Binder variants against a GIY-YIG domain-containing protein from Pseudomonadota

Target sequence: MMTNAACDSGTMTCIRFSEIERYVPALPGLYEIYKDDGAALKVGIGVNLRKRLIQHRKSRQSRLILRAGGDWNNPADVRSAQSILAKHLYFAGSIDGYDLRAEAGRQAFLEERCYIRFRITSSREEARSLERVLEAGGAFPFQGRVNPER

Starting binder sequence: MNFTEEELEDKFDAFVDREFDAGKADGSLDDLYRAFAADIGLPPTQEAVDEFYDIFQVDEDDVFDR

This is the structural model for those sequences.
């Protein structure tokens, strides 16, 4: 469990991506991903939070899929097969000196510079309802479609 | 049916690409999984849908790329 000052130990549990197997149960719920400086990145859900977060951490380069005749620099030509987070990171290119175009760089960034807050819910549907509220607040830039124009 | 998880992931990716190309990128993930079961020759049962949720772990934001 994370104990740094950026992760308030009062009402929320914060963990590192390297700690998922230890602390995240295989239950439905909602997760939020932040950089260590507190900048929000993504909110999401899973029927099995543990598997879902591991999937984001370990997303392979082969699961970003280029359309036939497509351009790797055009988000409309690249589909995420497992992790929309990986697609967002890929098109962000670089954060804090990490090469996010590469699988190893994305994993290192998530493990070394990010933390997770999560909540267990009674169902995927409950988690989805909470996610919709958080998405509407607009604080999480890595939601939905990767924008081809900046 | 004797597909590995990797084979299922590849088949699902191809299936989703076809659904987007056909303009069918709506509905629920439940409905998509039922259609996927039928696409690969399985009965579109809730048991199949639950297995796909466990295998793929994706949600609508991943699949429908809105």
């Amino acid at each position: 469990m994370m104990t740094n000052a950026a992760c308030d130990s009062g009402t929320m549990t914060c963990i590192r991506f390297s700690e998922i197997e230890r602390y995240v149960p295989a239950l439905p719920g909602l997760y939020e991903i932040y950089k260590d400086d507190g900048a929000a990145l993504k909110v999401g859900i899973g029927v099995n939070l543990r598997k879902r977060l591991i999937q984001h951490r370990k997303s392979r380069q082969s699961r970003l899929i280029l359309r036939a005749g497509g351009d790797w620099n055009n988000p409309a030509d690249v589909r995420s097969a497992q992790s929309i987070l990986a697609k967002h990171l890929y098109f962000a290119g670089s954060i804090d000196g990490y090469d996010l175009r590469a699988e190893a760089g994305r994993q290192a960034f998530l493990e070394e510079r990010c933390y997770i807050r999560f909540r267990i819910t009674s169902s995927r549907e409950e988690a989805r309802s909470l996610e919709r509220v958080l998405e509407a607040g607009g604080a999480f830039p890595f939601q939905g479609r990767v924008n081809p124009e900046r | 049916m004797n597909f590995t998880e990797e084979e299922l992931e590849d088949k699902f990716d191809a299936f989703v690409d076809r659904e987007f190309d056909a303009g069918k990128a709506d509905g629920s993930l439940d409905d998509l999984y039922r259609a996927f079961a039928a696409d690969i020759g399985l009965p579109p049962t809730q048991e199949a849908v639950d297995e796909f949720y466990d295998i793929f772990q994706v949600d609508e934001d991943d699949v429908f790329d809105r």

All structures and binding outcomes described here were predicted by computation, and none was measured experimentally.

1. Relative to the starting design, D13T was predicted to strengthen the association with the target. In the binder's first helix, Asp13 had formed a salt bridge with target Arg63 and rested against target Ile65. Threonine hydrogen-bonded to Arg63 instead and packed against target Arg63, Ile65 and Ala81. Its hydroxyl and methyl groups probably suited this partly polar, partly hydrophobic patch better than a carboxylate did. This variant became the baseline, the design on which further mutations were made.

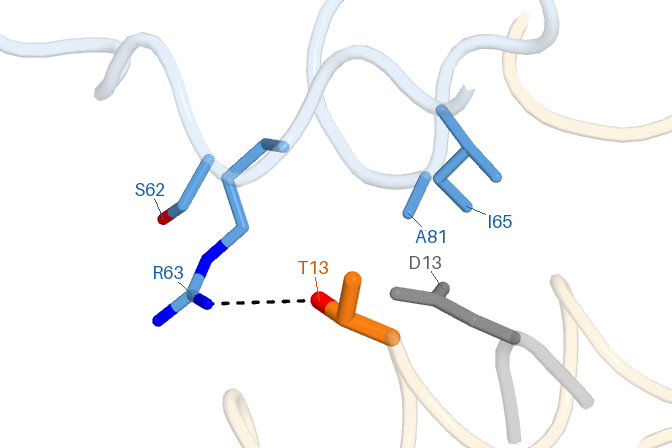
D13T, with the old side chain in gray, the new one in orange, and target Ser62, Arg63, Ile65 and Ala81 in blue. In every panel, a dashed line is a polar contact in that particular model; some don't hold up in repeat predictions, and the text doesn't count them.

2. The complex with the binder bearing F64W was predicted to be looser than with the baseline. Phe64, in the binder's fourth helix, had made a backbone hydrogen bond to target Arg79, whereas tryptophan found no lasting contact. Binder Val16 and Asp17 also lost their packing against target Ile65, so the larger ring may have disturbed the fit. Phenylalanine stayed.

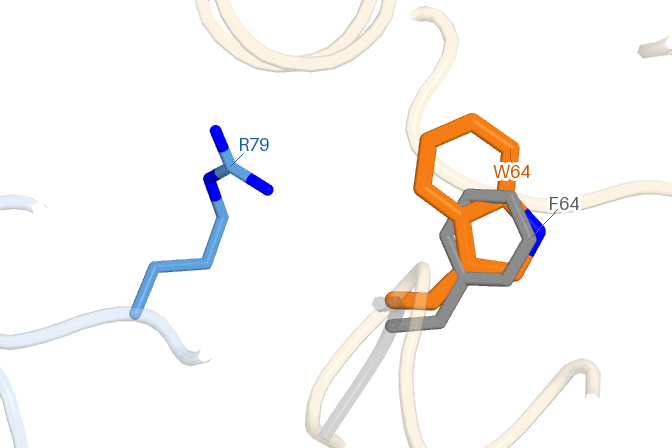
F64W beside target Arg79.

3. Scoring E9N, F12M and F64Y together suggested poorer predicted binding. In the binder's first helix, Asn9 still lay against target Arg63 but lacked the glutamate's salt bridge, and Met12 lost a faint contact with target Ala81. The backbone hydrogen bond of binder residue 64 moved from target Arg79 to Arg145. The lost charge was a plausible cost, though it was not isolated. None of the three was kept.

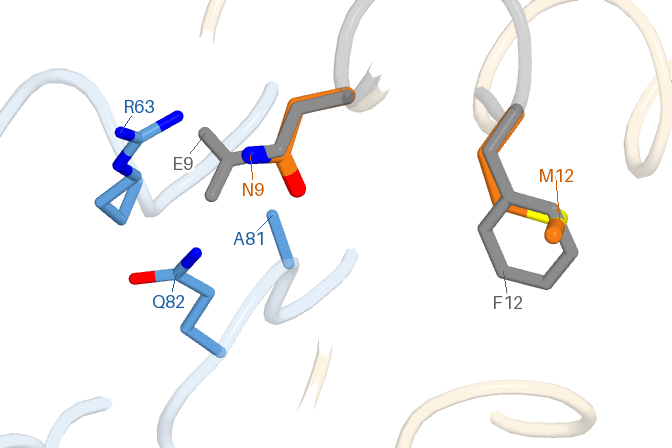
E9N and F12M near target Arg63, Ala81 and Gln82, with the old binder laid onto the new pose.

4. For V58E, the model indicated impaired binding. Val58, in the loop between the binder's third and fourth helices, had packed against target Gln82, while glutamate only grazed target Arg52, Ala81 and Arg124. The mutation apparently gave up a compact nonpolar contact without earning a salt bridge of its own, and it was dropped.

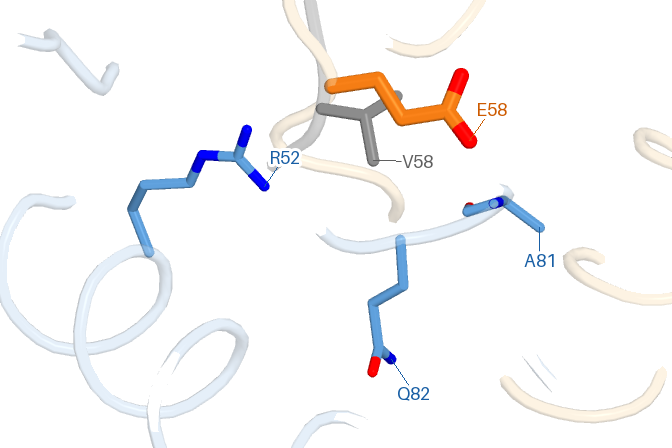
V58E with target Arg52, Ala81 and Gln82.

5. Compared with the baseline, D17A, D54E and D61E greatly strengthened the predicted association. Binder Ala17 kept the contact with target Ile65, and Glu54, in the binder's third helix, exchanged a backbone hydrogen bond to target Lys51 for packing against target Val47. In the fourth helix, binder Asp61 had sat near the like charges of target Glu131 and Glu135. Glu61 still did, but it also formed a salt bridge with target Lys42, packed against target Ile84 and Gly144, and hydrogen-bonded to the latter's backbone. Its longer reach may have helped, though the credit could not be divided. All three entered the baseline.

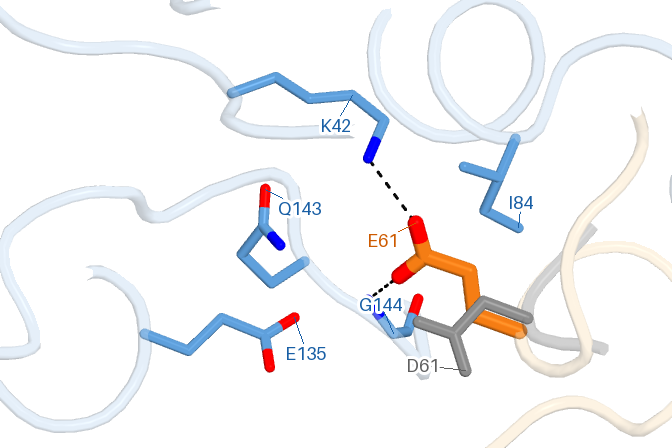
D61E among target Lys42, Ile84, Glu135, Gln143 and Gly144.

6. With F64Q, the modelled complex was about as tight as with the baseline. Both the old and new binder residues made only glancing contact with target Arg79, which suggested that an aromatic ring was dispensable here. The baseline kept Phe64.

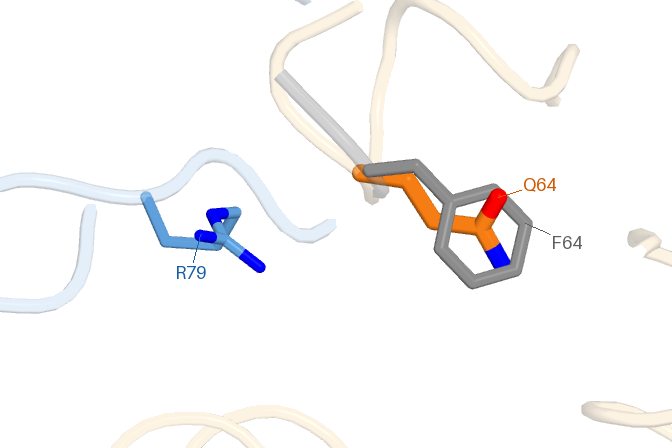
F64Q beside target Arg79.

7. Scoring I55E pointed to essentially unchanged predicted binding. This third-helix binder residue kept its backbone hydrogen bond to target Lys51 and added a salt bridge to it. The attraction may have been offset by the cost of drawing charged groups out of water. The mutation was not carried forward.

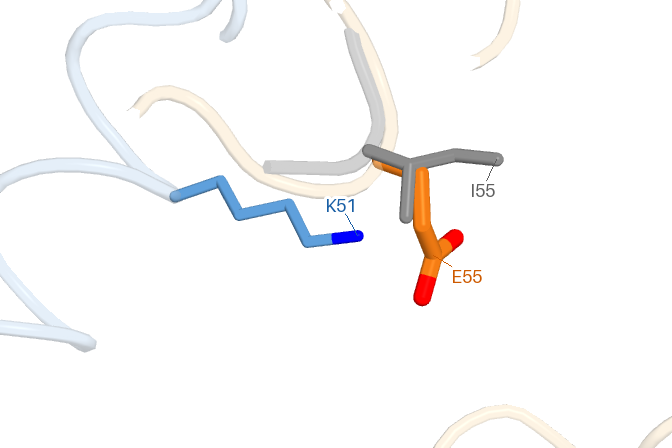
I55E beside target Lys51.

8. The model's output for E54S and V63T was impaired binding. Binder Glu54 had packed against target Val47, which the shorter serine scarcely reached. In the binder's fourth helix, Thr63 remained, like valine, at the fringe of target Arg79 and Ser80. A salt bridge from binder Glu60 to target Arg128 also disappeared. Either mutation could have been responsible, and neither was kept.

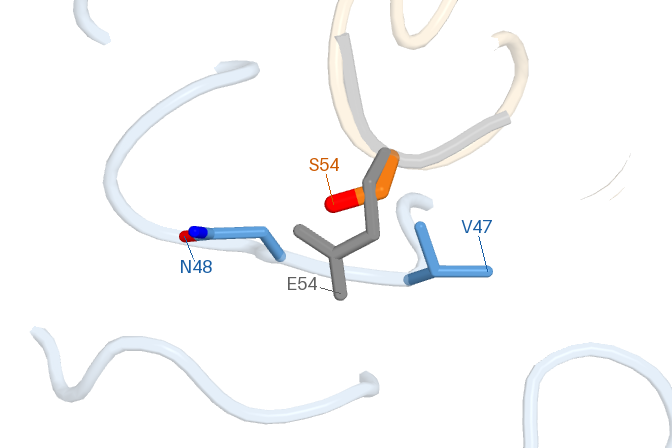
E54S with target Val47 and Asn48.

9. Relative to the baseline, V16Y and D62T weakened the computed association. Binder Tyr16 retained valine's contact with target Ile65, added packing against target Arg79 and Ala81, and hydrogen-bonded to that arginine. In the fourth helix, binder Thr62 still touched target Ile84 but lost the aspartate's hydrogen bond to its backbone and a salt bridge to target Arg52. Those losses may have outweighed the tyrosine's new contacts. The baseline stood.

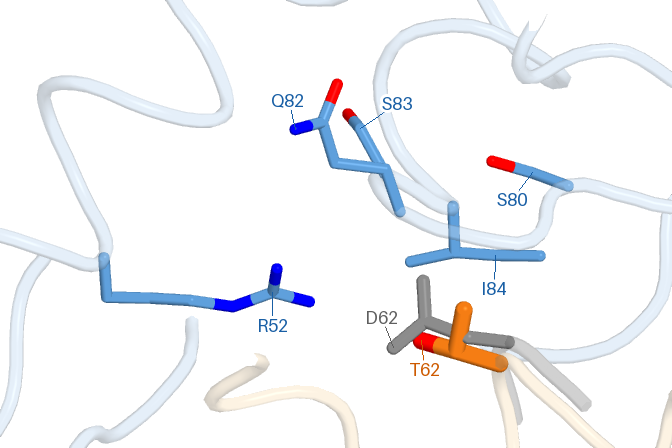
D62T with target Arg52, Ser80, Gln82, Ser83 and Ile84.

10. The complex with the binder bearing F56N and E61M was predicted to be tighter than with the baseline. In the binder's loop, Asn56 lost the backbone hydrogen bond that phenylalanine had made to target Gln55. Binder Met61 kept only the packing against target Gly144, giving up the salt bridge to target Lys42 but also removing a negative charge from beside target Glu131 and Glu135. Relief of that repulsion may have contributed, as may new packing of binder Tyr53, Glu54 and Val58 against target Val47, Asn48 and Ala81, respectively. Both mutations entered the baseline.

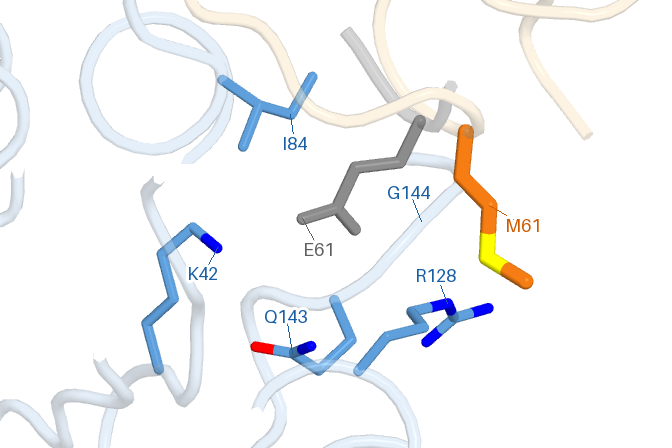
E61M among target Lys42, Ile84, Arg128, Gln143 and Gly144.

11. Scoring Q57Y and R66E suggested much poorer predicted binding. Gln57, in the binder's loop, had hydrogen-bonded to the backbone of target Val47 and Asn48 and nestled against target Asn48 and Arg52. Tyrosine made only marginal contacts, and the binder shifted on the target. At the binder's C-terminus, Glu66 lost the arginine's slight contact with target Gly144 and Arg145. Loss of the glutamine's network seemed the likelier cause, and both mutations were discarded.

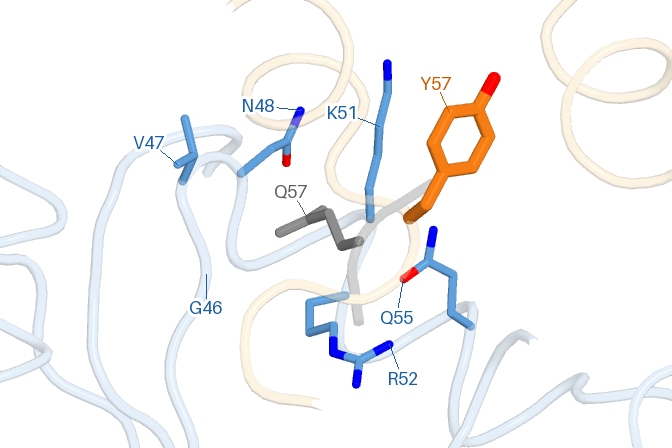
Q57Y with target Gly46, Val47, Asn48, Lys51, Arg52 and Gln55.

12. For E9A, F20L and Q57N, the model indicated greatly impaired binding. Binder Ala9 lost salt bridges to target Arg60 and Arg63 and a hydrogen bond to target Gln82. Farther along the first helix, binder Leu20 kept the phenylalanine's contacts with target Arg67 and Arg79 but not Asp77 and Val78. Binder Asn57, one methylene shorter than glutamine, lost its hydrogen bonds and lay against target Lys51. With three sites disturbed and the binder displaced, no single cause could be assigned. The baseline was retained.

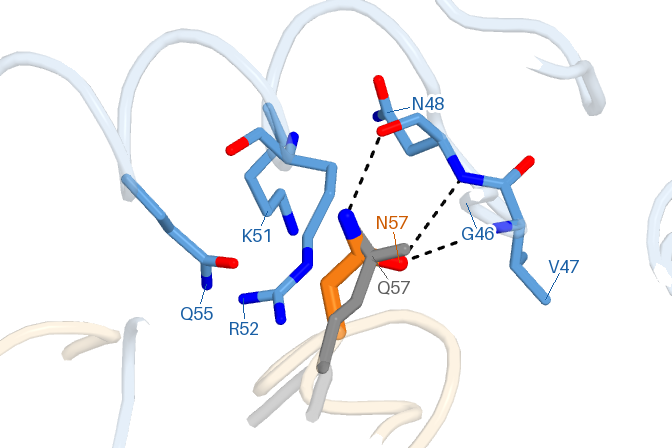
Q57N with target Gly46, Val47, Asn48, Lys51, Arg52 and Gln55.

13. Against the baseline, E5P and L29I sharply weakened the predicted association. Binder Pro5 lost the glutamate's salt bridge to target Lys51, and Ile29, in the binder's second helix, lost a faint contact with target Arg124. Proline lacks a backbone amide hydrogen and may also have distorted the first helix, where binder Glu9 lost its bridge to target Arg60. The two mutations were not separated, and neither was kept.

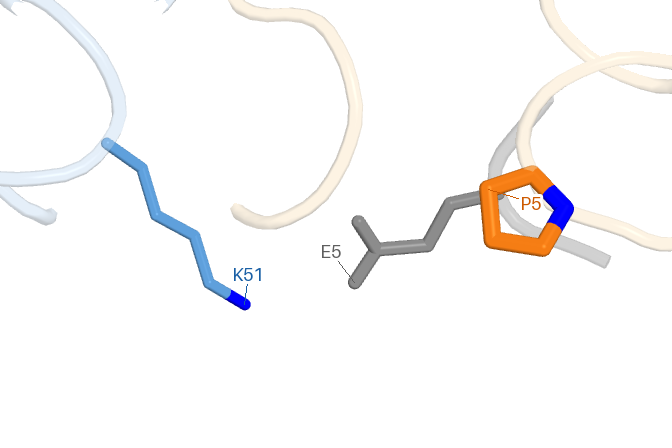
E5P beside target Lys51.

14. The complex with the binder bearing E9D was expected to be looser than with the baseline. Binder Asp9 preserved the hydrogen bond to target Gln82 but neither salt bridge to target Arg60 and Arg63. Because the charge was unchanged and the mutation came alone, the result suggested that side-chain length mattered here. Glutamate stayed.

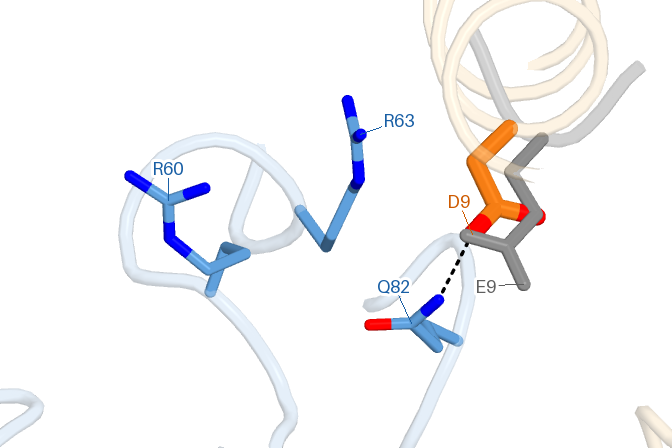
E9D with target Arg60, Arg63 and Gln82.

15. Scoring F3Y, E9A and Q57G pointed to poorer predicted binding. Near the binder's N-terminus, neither Phe3 nor Tyr3 engaged the target consistently. Binder Ala9 again lost both salt bridges, Gly57 retained only a backbone hydrogen bond to target Arg52, and the binder moved. Removing two long polar side chains probably accounted for the decline, and the variant was set aside.

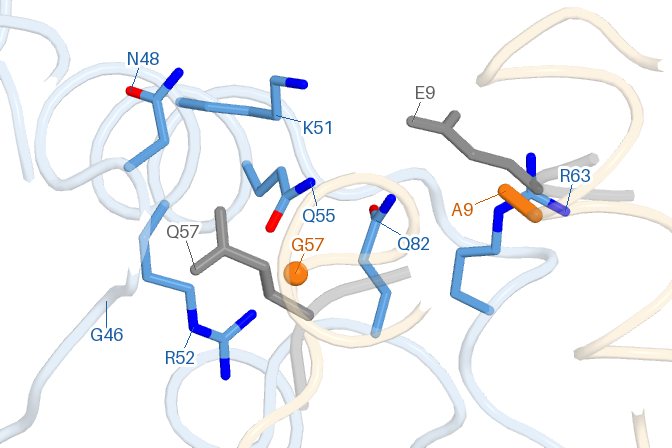
Q57G and E9A with target Gly46, Asn48, Lys51, Arg52, Gln55, Arg63 and Gln82.

16. The model's output for E9K, F20W and D59S was impaired binding. Binder Lys9 put a positive charge beside target Arg63 in place of the glutamate's salt bridges. In the binder's loop, Ser59 lost the aspartate's bridges to target Lys42 and Arg52. Binder Trp20 kept the phenylalanine's contacts and added target Ile65, but any benefit was apparently too small to offset the lost attractions. None was adopted.

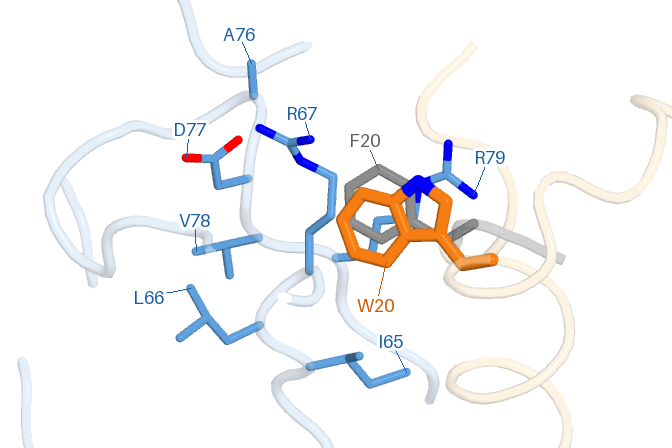
F20W with target Ile65, Leu66, Arg67, Ala76, Asp77, Val78 and Arg79.

17. Relative to the baseline, E6D, F20Y and R66M greatly weakened the computed association. In the binder's first helix, Asp6 lost slight contacts with target Arg60 and Arg63, while Tyr20 kept the ring's packing and added hydrogen bonds to the backbone of target Ala76, Asp77 and Val78. Binder Met66 remained peripheral. These local changes did not explain so large a decline, although elsewhere binder Glu9, Tyr53 and Glu54 each lost a contact. The baseline stood.

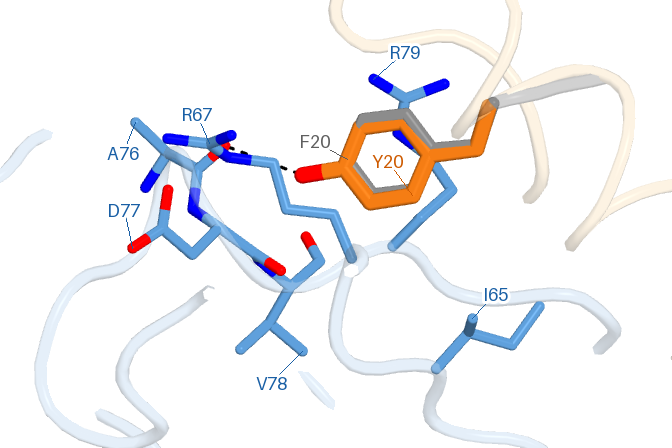
F20Y with target Ile65, Arg67, Ala76, Asp77, Val78 and Arg79.

18. With E6D, E9K and R66M, the modelled complex was looser than with the baseline. Binder Asp6 again had no stable partner, and Lys9 replaced the glutamate's salt bridges with only a backbone hydrogen bond to target Arg63. The binder shifted, and its Met66 settled against target Lys87 and His88. Charge reversal at position 9 was a plausible but unisolated cause. The mutations were not kept.

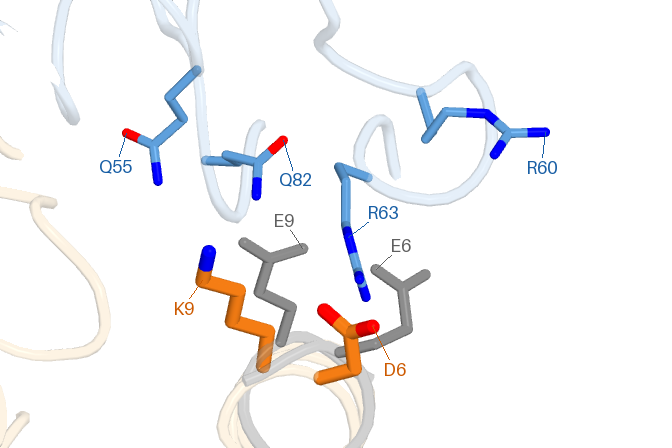
E9K and E6D with target Gln55, Arg60, Arg63 and Gln82.

The best design overall was variant 10, which was predicted to bind far better than the starting design. It carried D13T, D17A, D54E, F56N and D61M, the last by way of glutamate.

Final binder sequence: MNFTEEELEDKFTAFVAREFDAGKADGSLDDLYRAFAADIGLPPTQEAVDEFYEINQVDEMDVFDR

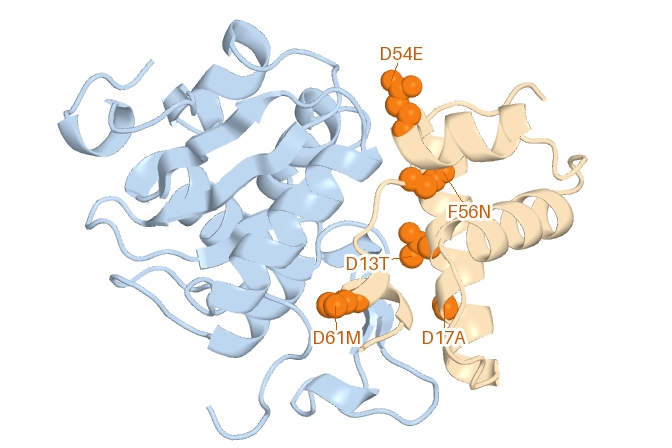
The whole final complex, with the target in pale blue, the binder in pale orange, and side chains that differ from the start as orange spheres.

Along the binder's first helix, the predictions favored acidic residues followed by a largely nonpolar face. Binder Glu5 paired with target Lys51, and binder Glu9 and Asp10 with target Arg63, with Glu9 also reaching target Arg60. Position 9 appeared to need both negative charge and length, since every variant that replaced it fared worse. Threonine was preferred to aspartate at position 13, where it joined binder Val16 and Ala17 around target Ile65. Binder Phe20 covered target Arg67 and Asp77 through Arg79; its replacements all came in poorer variants, though never alone.

In the binder's second half, the favored design placed Tyr53 and Glu54 against target Val47 and Asn48. It used glutamine at 57 to hydrogen-bond to the target backbone, a compact nonpolar residue at 58, and aspartate at 59 to pair with target Lys42 and Arg52. Uncharged methionine occupied position 61, where acids had sat near target Glu131 and Glu135, while binder Asp62 lay against target Ile84 and binder Asp65 paired with target Lys87. Apart from Val58, these choices rested on combined mutations or on the modelled contacts alone.

The predictions argued against shortening or reversing the charge of binder Glu9, placing an acid at 58 or putting tryptophan at 64, and less directly against replacing binder Gln57 or introducing proline into the first helix. An extra salt bridge or hydrogen bond did not reliably improve predicted binding, so they favored judging each new contact together with whatever the rest of the interface lost.